User: The target is a stress-response A/B barrel domain-containing protein from Oscillospiraceae, or possibly one domain of it: MDEISGHGHCAAAGYCDGTVAGAAVYWPMKHCIIAKYTPQAYERREELLPRIREIFAVAGEIPGVRGAEVYSNCVARENRYDVMIVLEMDRAALVRYDESEMHHRWKDEFGGLLEKKAIFDYG

The starting binder is a nanobody, numbered sequentially along its chain: QVQLQESGGGLVQPGGSLRLSCAASGTTSSIHTMGWYRQAPGKERELVASIFTGGLKIYAESVEGRFTISRDNVKNTLYLQMNSLKPEDTAMYYCRDFRGKSWGQGTQVTVSS

This is the structural model for those sequences.
Amino acid sequence: MDEISGHGHCAAAGYCDGTVAGAAVYWPMKHCIIAKYTPQAYERREELLPRIREIFAVAGEIPGVRGAEVYSNCVARENRYDVMIVLEMDRAALVRYDESEMHHRWKDEFGGLLEKKAIFDYG
Amino acid sequence: QVQLQESGGGLVQPGGSLRLSCAASGTTSSIHTMGWYRQAPGKERELVASIFTGGLKIYAESVEGRFTISRDNVKNTLYLQMNSLKPEDTAMYYCRDFRGKSWGQGTQVTVSS
């Protein structure tokens, strides 16, 4: 069991004692997409949010993906992104997510509406 | 599969107008998200305008106020009305249906005096 920040993660698996129970010892992860709209898309952000939720509502149909949550930024200060999408999945599912139809729809419909995007995986 | 055919491009002087059309055919009779993209020589393909299933329209900054995206659901046709054209708008223009992965041949728009 990791007890200090320097000993790795203790997400869904619950321990980081260095014991290997196979390569796939249940390292579930959160795949976080953090995005900032272009100014034009930002003006319509409340109308765009339901479409983002609709696209990601089917994420759980991808094998190894448990689902997705979509969050809007709630603090109006500088140096903030506008929306965050968090998918909970097994690490092996990332490739299936990357290749999925819903991921392609996300990129196609929103890729040109984003000024910048960052990915952060943890767990 | 949805098949898309763009038309309406041409040579036009600065300040002129063009209307692009994109006829959709195949199994698509439902309302869905579509968009217009463009690619100038030496540049990446970029989104120009999108229209979402609920009618929401989003434009790139460079065309805001000059271009209007619209859709005729009866004719299954997407349009791009381009006004106040500038040399910077010179590009190959492509219609995109979210459900398709391939790109058509596009229609060339050239703005030159």

Where do they meet?

Model: All structures and binding outcomes here come from computational prediction, not measurement. The site is a helical surface of the target. One side includes Gln40, Ala41, Arg44, Glu47, Leu48 and Arg51, and the other Arg105, Asp108, Glu109, Phe110, Gly112 and Leu113. The nanobody meets it with all three CDR loops and some framework residues.

User: Is L56I+R96K+F98S predicted to sacrifice binding strength?

Model: No, predicted strength improves, making this the current lead. In CDR2, Ile56 still rests against target Arg44 and Glu47 but gives up Leu48. In CDR3, Lys96 preserves the salt bridge to target Asp108, and Ser98 hydrogen-bonds to target Glu109, where phenylalanine only lay against the two acids. A hydroxyl plausibly suits this acidic patch, though the substitutions share the credit.

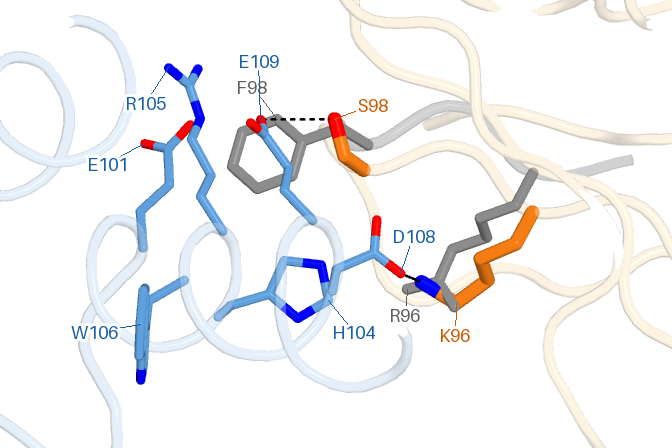
F98S and R96K near target Arg105, Asp108 and Glu109, with old side chains gray, new ones orange and target residues blue. These views use one predicted model apiece and draw its polar contacts as dashes; the description keeps to bonds found in a majority of the models.

User: Compared with the current lead, does K57T improve predicted binding?

Model: Yes, predicted binding improves, and Thr57 is carried forward. This CDR2 position hydrogen-bonds to target Arg44 through its backbone both before and after, so the contacts leave the gain unexplained. Removing a positive charge near an arginine may help.

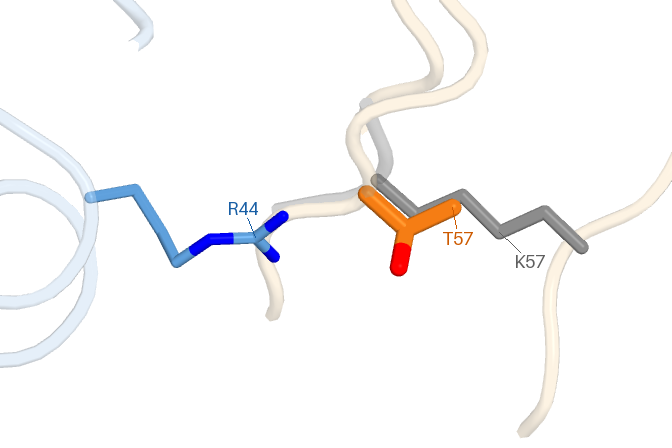
K57T beside target Arg44.

User: T33R: keep or toss, going by predicted binding?

Model: Toss; predicted binding worsens sharply. Thr33 in CDR1 touches and hydrogen-bonds to target Glu109, whereas the arginine variant has no reliable placement on the target. Pairing arginine with glutamate sounds attractive, but target Arg51 is also nearby, and a long, positive side chain may be crowded or repelled.

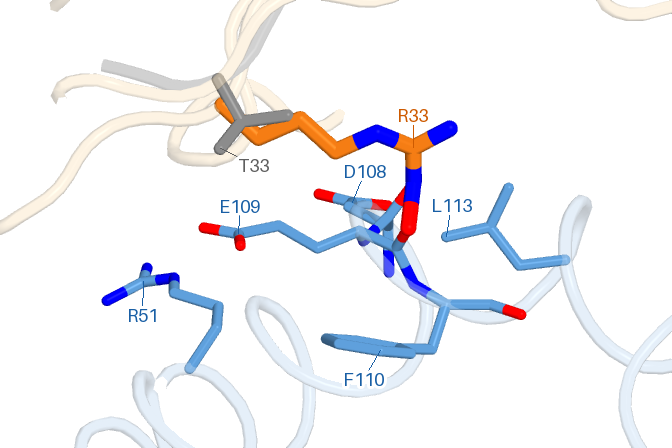
T33R near target Arg51, Asp108 and Glu109.

User: Is S29V+T33V+R99G expected to outperform the current lead?

Model: Yes, it outperforms in the prediction and becomes the lead. CDR1 position 29 makes no consistent contact either way, and Val33 stays against target Glu109 without the hydrogen bond. In CDR3, Arg99 only grazes target Glu101, while Gly99 forms a backbone hydrogen bond to target Asp108. The binder's Gly100 and Lys101 lose their hold on target His104. Glycine's flexibility may let the loop settle differently, but this step cannot separate the contributions.

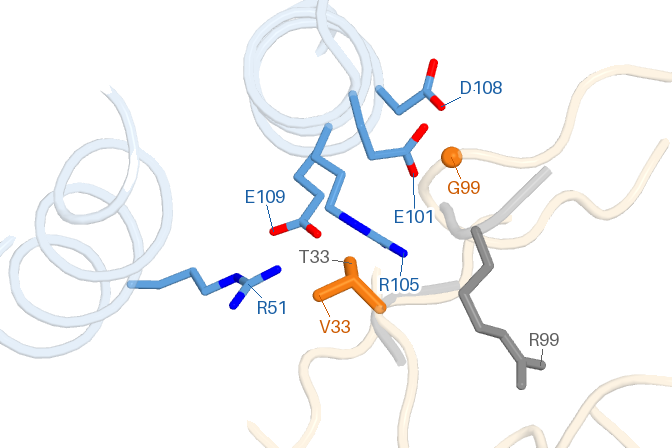
T33V and R99G near target Glu101, Asp108 and Glu109.

User: Does S50Y+Y59V+G99A sacrifice predicted strength?

Model: Yes, a great deal, and the modelled complex becomes uncertain. In the lead, CDR2 residues Ser50 and Tyr59 merely brush target Leu113 and Gln40, respectively, while Gly99 bonds to target Asp108. Tyrosine may be too bulky at 50, though either other substitution could be responsible.

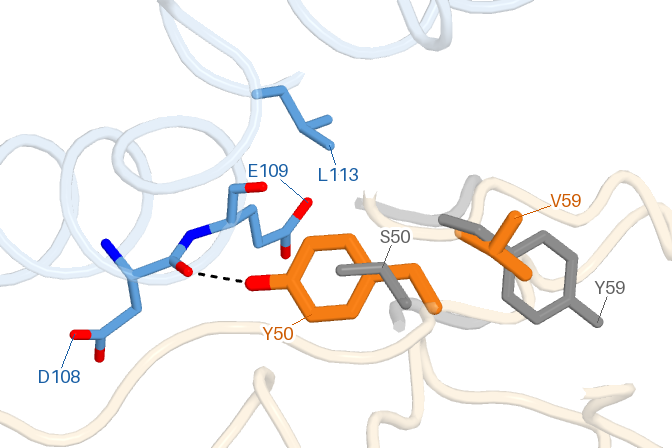
S50Y and Y59V with target Asp108, Glu109 and Leu113.

User: Against the current lead, does V33T improve computed binding?

Model: No, computed binding is on a par, so Val33 stays. Threonine restores the hydrogen bond to target Glu109 without evident benefit. The two side chains have similar shapes, suggesting that fit matters more here than the hydroxyl.

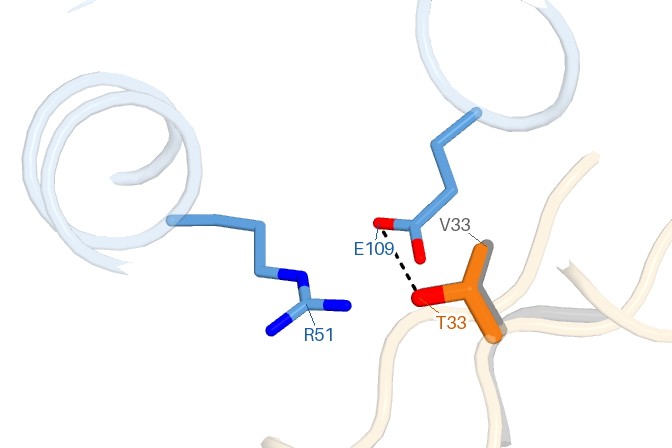
V33T beside target Arg51 and Glu109.

User: S50D+I58Y+S98D: keep or toss, on the predictions?

Model: Toss; predicted binding is far worse, with no dependable docking arrangement. The lead's Ile58 in CDR2 nestles among target Gln40, Ala41, Arg44, Leu48 and Leu113, where tyrosine may not fit. Its Ser98 now hydrogen-bonds to target Arg105 as well as Glu109. Aspartates at 50 and 98 would both bring negative charge near that glutamate, so there are several possible causes.

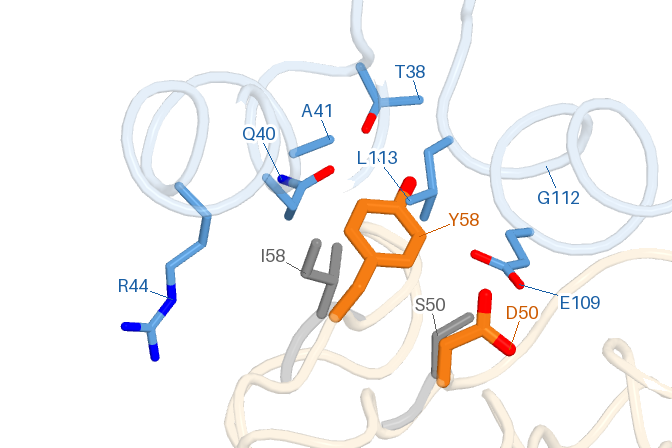
I58Y and S50D, overlaid on the earlier design's pose, near target Ala41, Arg44, Glu109 and Leu113.

User: Does V33M+T57W+D97H outperform the current lead in the model?

Model: No, it is predicted to underperform badly. Met33 still lies against target Glu109, and CDR3 position 97 still skims target Asp108. Trp57 makes a backbone hydrogen bond to target Arg44, which Thr57 only grazes in this lead. All three side chains grow, but the contacts do not account for the drop.

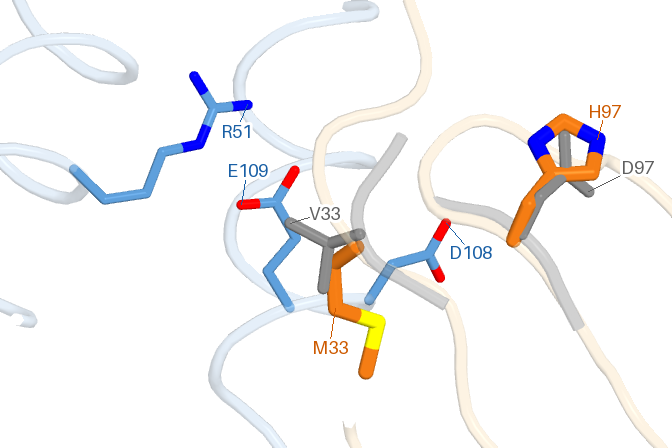
V33M and D97H near target Arg51, Asp108 and Glu109.

User: Is I56L+T57P+K96R expected to sacrifice strength?

Model: Yes, the predicted sacrifice is large. Leu56 regains target Leu48, Pro57 has a backbone hydrogen bond to target Arg44, and Arg96 maintains the salt bridge to target Asp108. Nothing there explains the loss. Proline might strain CDR2, or the two reversions might undo part of the first step's gain.

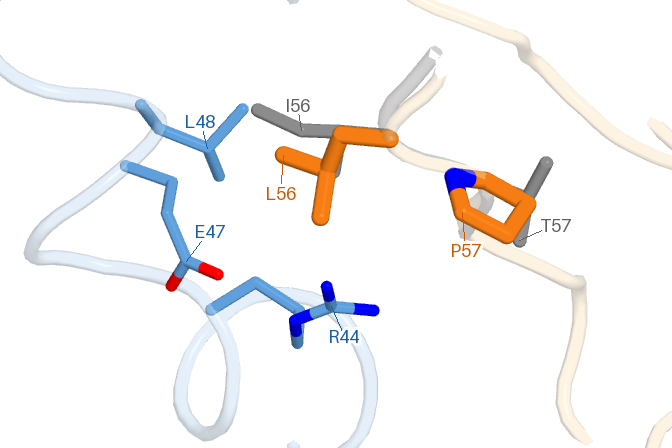
I56L and T57P beside target Arg44, Glu47 and Leu48.

User: Relative to the current lead, does F52I improve predicted binding?

Model: No, predicted binding declines steeply, and the nanobody's position becomes doubtful. Phe52 in CDR2 sits among target Leu48, Arg51, Phe110 and Leu113, linking both sides of the site. Isoleucine is also hydrophobic, but it probably cannot fill this largely nonpolar space as the flat ring does.

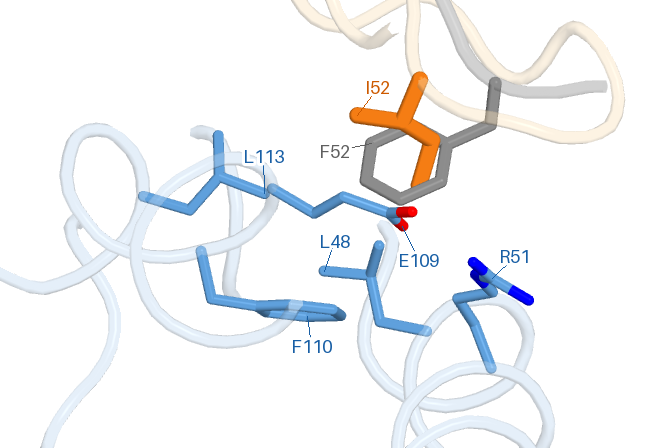
F52I among target Leu48, Arg51, Phe110 and Leu113.

User: V33K+F52W+T57Q: keep or toss, for modelled binding?

Model: Toss; modelled binding worsens greatly, and no convincing complex emerges. Lys33 puts a long, positive side chain by target Glu109 and Arg51, echoing the earlier arginine. Trp52 is aromatic but may overfill the space beside target Phe110. Any effect of Gln57, near target Arg44, is masked.

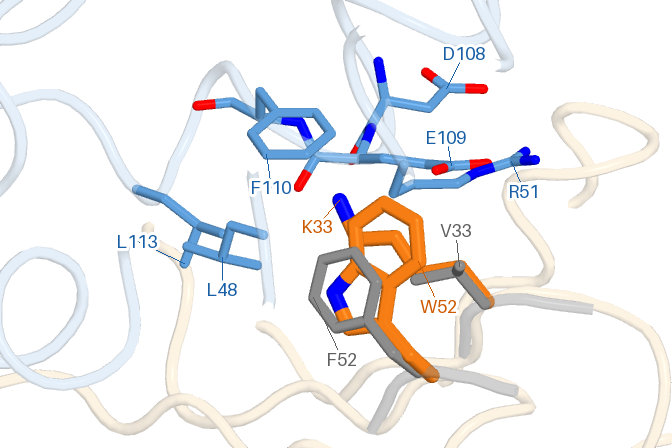
F52W and V33K, overlaid on the earlier design's pose, near target Arg51, Glu109 and Phe110.

User: Is V33F+D97F+G99S predicted to outperform the current lead?

Model: No, it underperforms in the prediction, with little change in contacts to explain why. Phe33 leans on target Glu109, Phe97 remains at the edge of target Asp108, and Ser99 retains the backbone hydrogen bond to that aspartate. That bond, then, does not strictly require glycine.

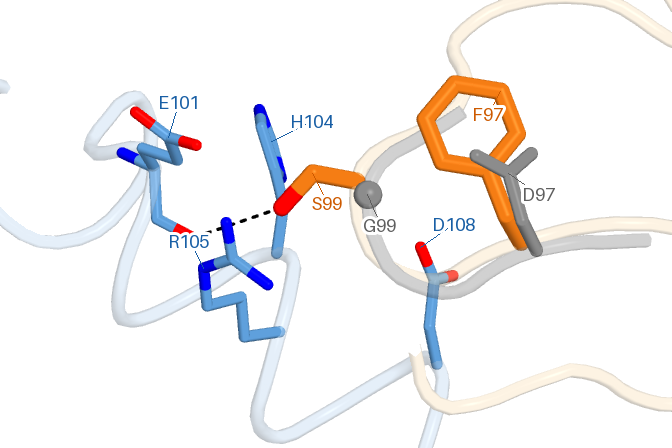
G99S and D97F near target His104, Arg105 and Asp108.

User: Does F52V+Y59T+K101S sacrifice computed strength?

Model: Yes, computed strength falls a long way, leaving no trustworthy pose. The lead's Tyr59 and CDR3 Lys101 make only glancing contact with target Gln40 and His104, respectively. Valine at 52 is the likeliest cause, being even smaller than the isoleucine that fares poorly alone.

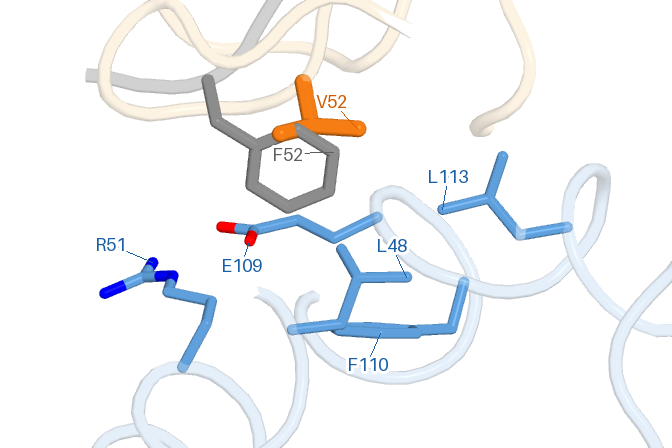
F52V among target Leu48, Arg51, Phe110 and Leu113.

User: Compared with the current lead, is S50T predicted to bind better?

Model: No, predicted binding is about level, and Ser50 stays. Both residues just brush target Leu113, so the extra methyl group seems tolerated without adding anything useful.

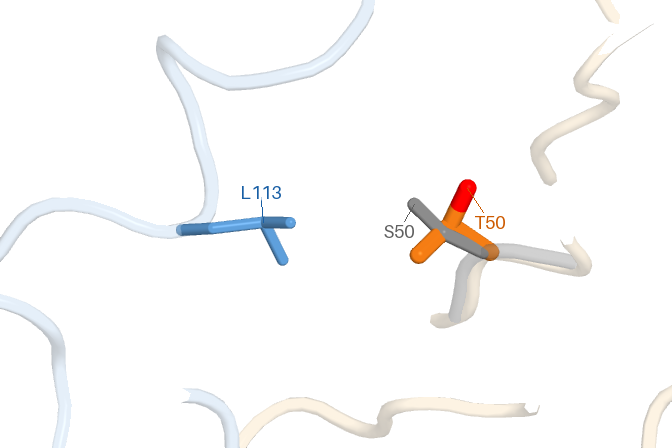
S50T beside target Leu113.

User: D97S: keep or toss, by the prediction?

Model: Keep; predicted binding improves, giving a new lead. Position 97 has only marginal contact with target Asp108 before and after, so no new bond explains it. Removing a negative charge near an acidic patch may help, or serine may suit the loop's shape. Histidine and phenylalanine also remove that charge, but they are bulkier and come with other substitutions.

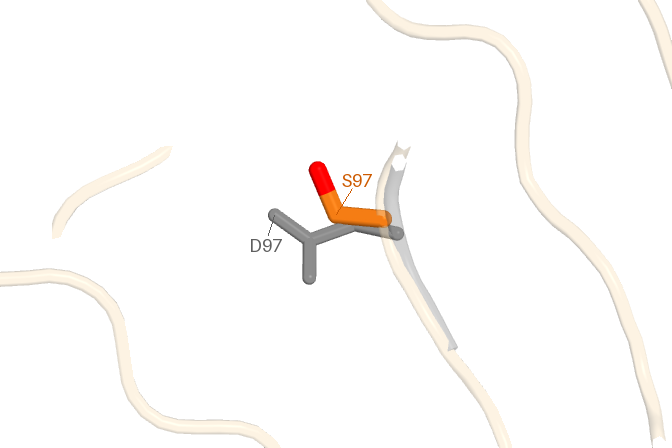
D97S, with no target residue close enough to be drawn.

User: Does V33T+I56L+S98F outperform the current lead computationally?

Model: No, it is predicted to underperform by a wide margin. Thr33 regains its bond to target Glu109, and Leu56 its contact with target Leu48. Phe98 lies against target Asp108 and Glu109 and keeps the backbone bond to target Arg105, but loses serine's side-chain hydrogen bonds. In the binder's framework, Tyr37 loses its bond to the backbone of target Asp108, and Leu47 leaves target Leu113. Since V33T alone is neutral in an earlier lead, suspicion falls on the other two.

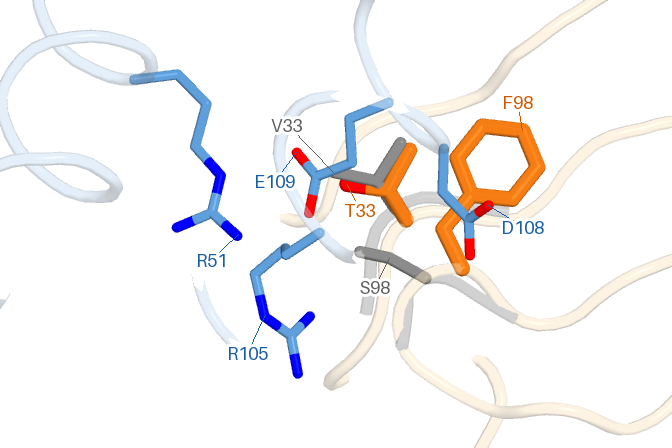
S98F and V33T near target Arg105, Asp108 and Glu109.

User: Is F52Q+I56Y+T57W predicted to sacrifice strength?

Model: Yes, heavily, and the predicted arrangement is unreliable. Gln52 offers a polar amide to the nonpolar patch around target Leu48, Phe110 and Leu113. Tyr56 and Trp57 add bulk where the lead contacts target Arg44 and Glu47. Losing Phe52 may be enough, though it is not isolated here.

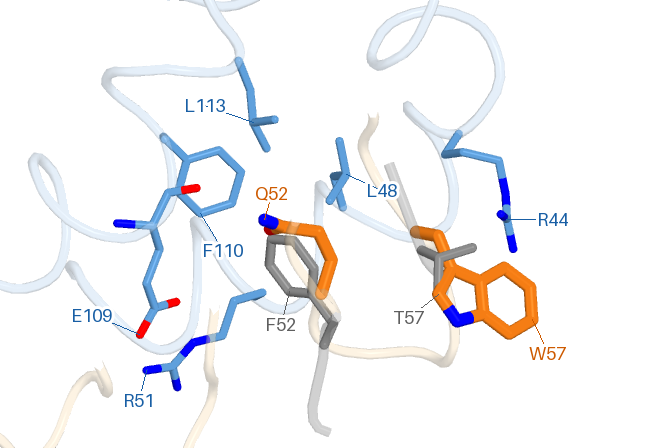
F52Q and T57W, overlaid on the earlier design's pose, near target Arg44, Leu48, Phe110 and Leu113.

User: Next to the current lead, does F52Y+S97A+K101E improve modelled binding?

Model: No, modelled binding declines severely, without a well-defined complex. The lead's Ser97 only skims target Asp108, and its Lys101 has no lasting contact. Tyr52 adds just a hydroxyl, which may be hard to bury near target Phe110. Alternatively, Ala97 could alter CDR3, or Glu101 could be repelled by the target's acids.

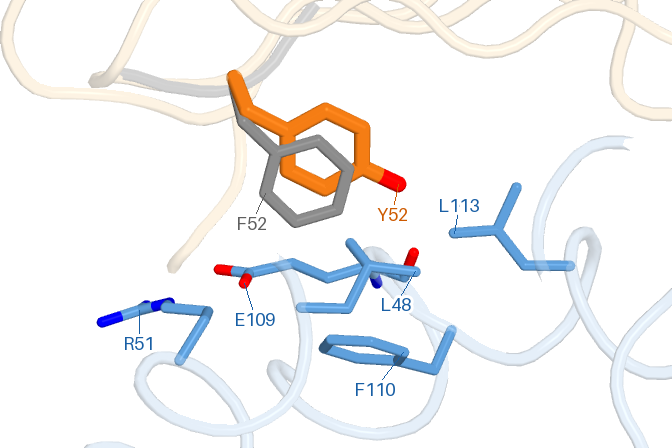
F52Y, overlaid on the earlier design's pose, among target Leu48, Arg51, Phe110 and Leu113.

User: S50I+I56V+S98P: keep or toss, for predicted binding?

Model: Toss; predicted binding worsens. Ile50 reaches target Glu109, and Val56 preserves the contacts with target Arg44 and Glu47. Pro98 rests against target Asp108 and Glu109 but loses serine's hydrogen bonds to target Arg105 and Glu109. That is a plausible cause, as proline has neither a hydroxyl nor a backbone NH, although the other substitutions may contribute.

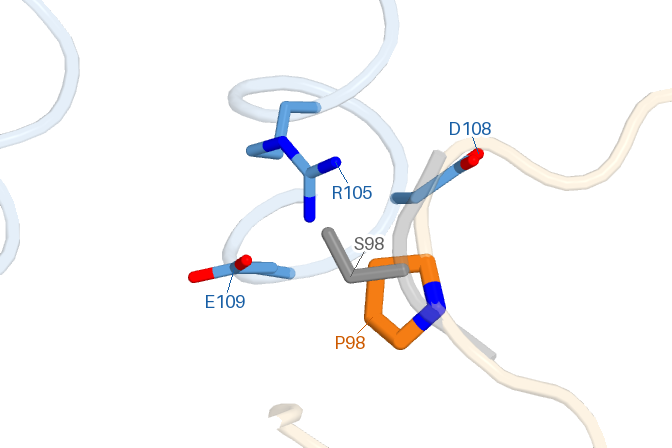
S98P beside target Arg105, Asp108 and Glu109.

User: Which design is best overall?

Model: The one carrying S29V+T33V+L56I+K57T+R96K+D97S+F98S+R99G. It is predicted to bind far better than the start, with a confidently modelled interface.

Its sequence is: QVQLQESGGGLVQPGGSLRLSCAASGTTVSIHVMGWYRQAPGKERELVASIFTGGITIYAESVEGRFTISRDNVKNTLYLQMNSLKPEDTAMYYCKSSGGKSWGQGTQVTVSS

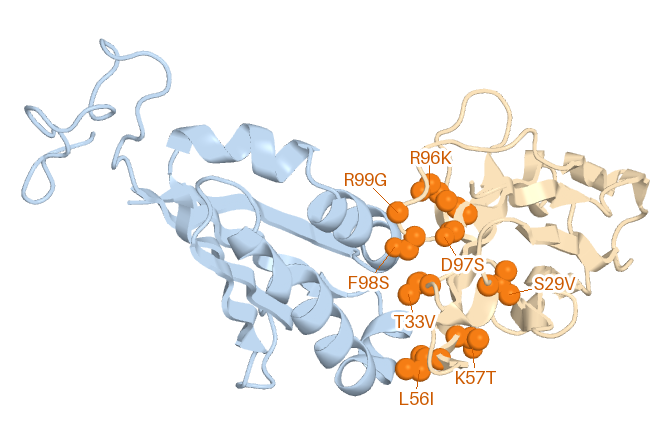
The whole final complex, with the target pale blue, the binder pale orange and side chains that differ from the start as orange spheres.

User: What does this target want from a binder?

Model: The predictions favor a hydrophobic CDR2 anchor beside a polar CDR3. The binder's Phe52 and Ile58 cover the patch around target Leu48 and Leu113, supported by framework Leu47. Every variant replacing Phe52 fares far worse, though only isoleucine is tried alone. Ile56 and the backbone of Thr57 hold target Arg44, and framework Glu64 hydrogen-bonds to target Gln40.

At target Asp108 and Glu109, the favored design uses a positive Lys96 for the salt bridge, small Ser98 and Gly99 for hydrogen bonds, and framework Tyr37 to bond to the target's backbone. The predictions also prefer serine to aspartate at binder position 97, threonine to lysine at 57, and compact residues at 33 (valine or threonine) and 50 (serine or threonine).

They argue against replacing Phe52 or putting a long, positive side chain at 33. More tentatively, since the evidence comes from combined substitutions, they disfavor bulk at 33, 50, 57 and 97, and losing the hydroxyl at 98.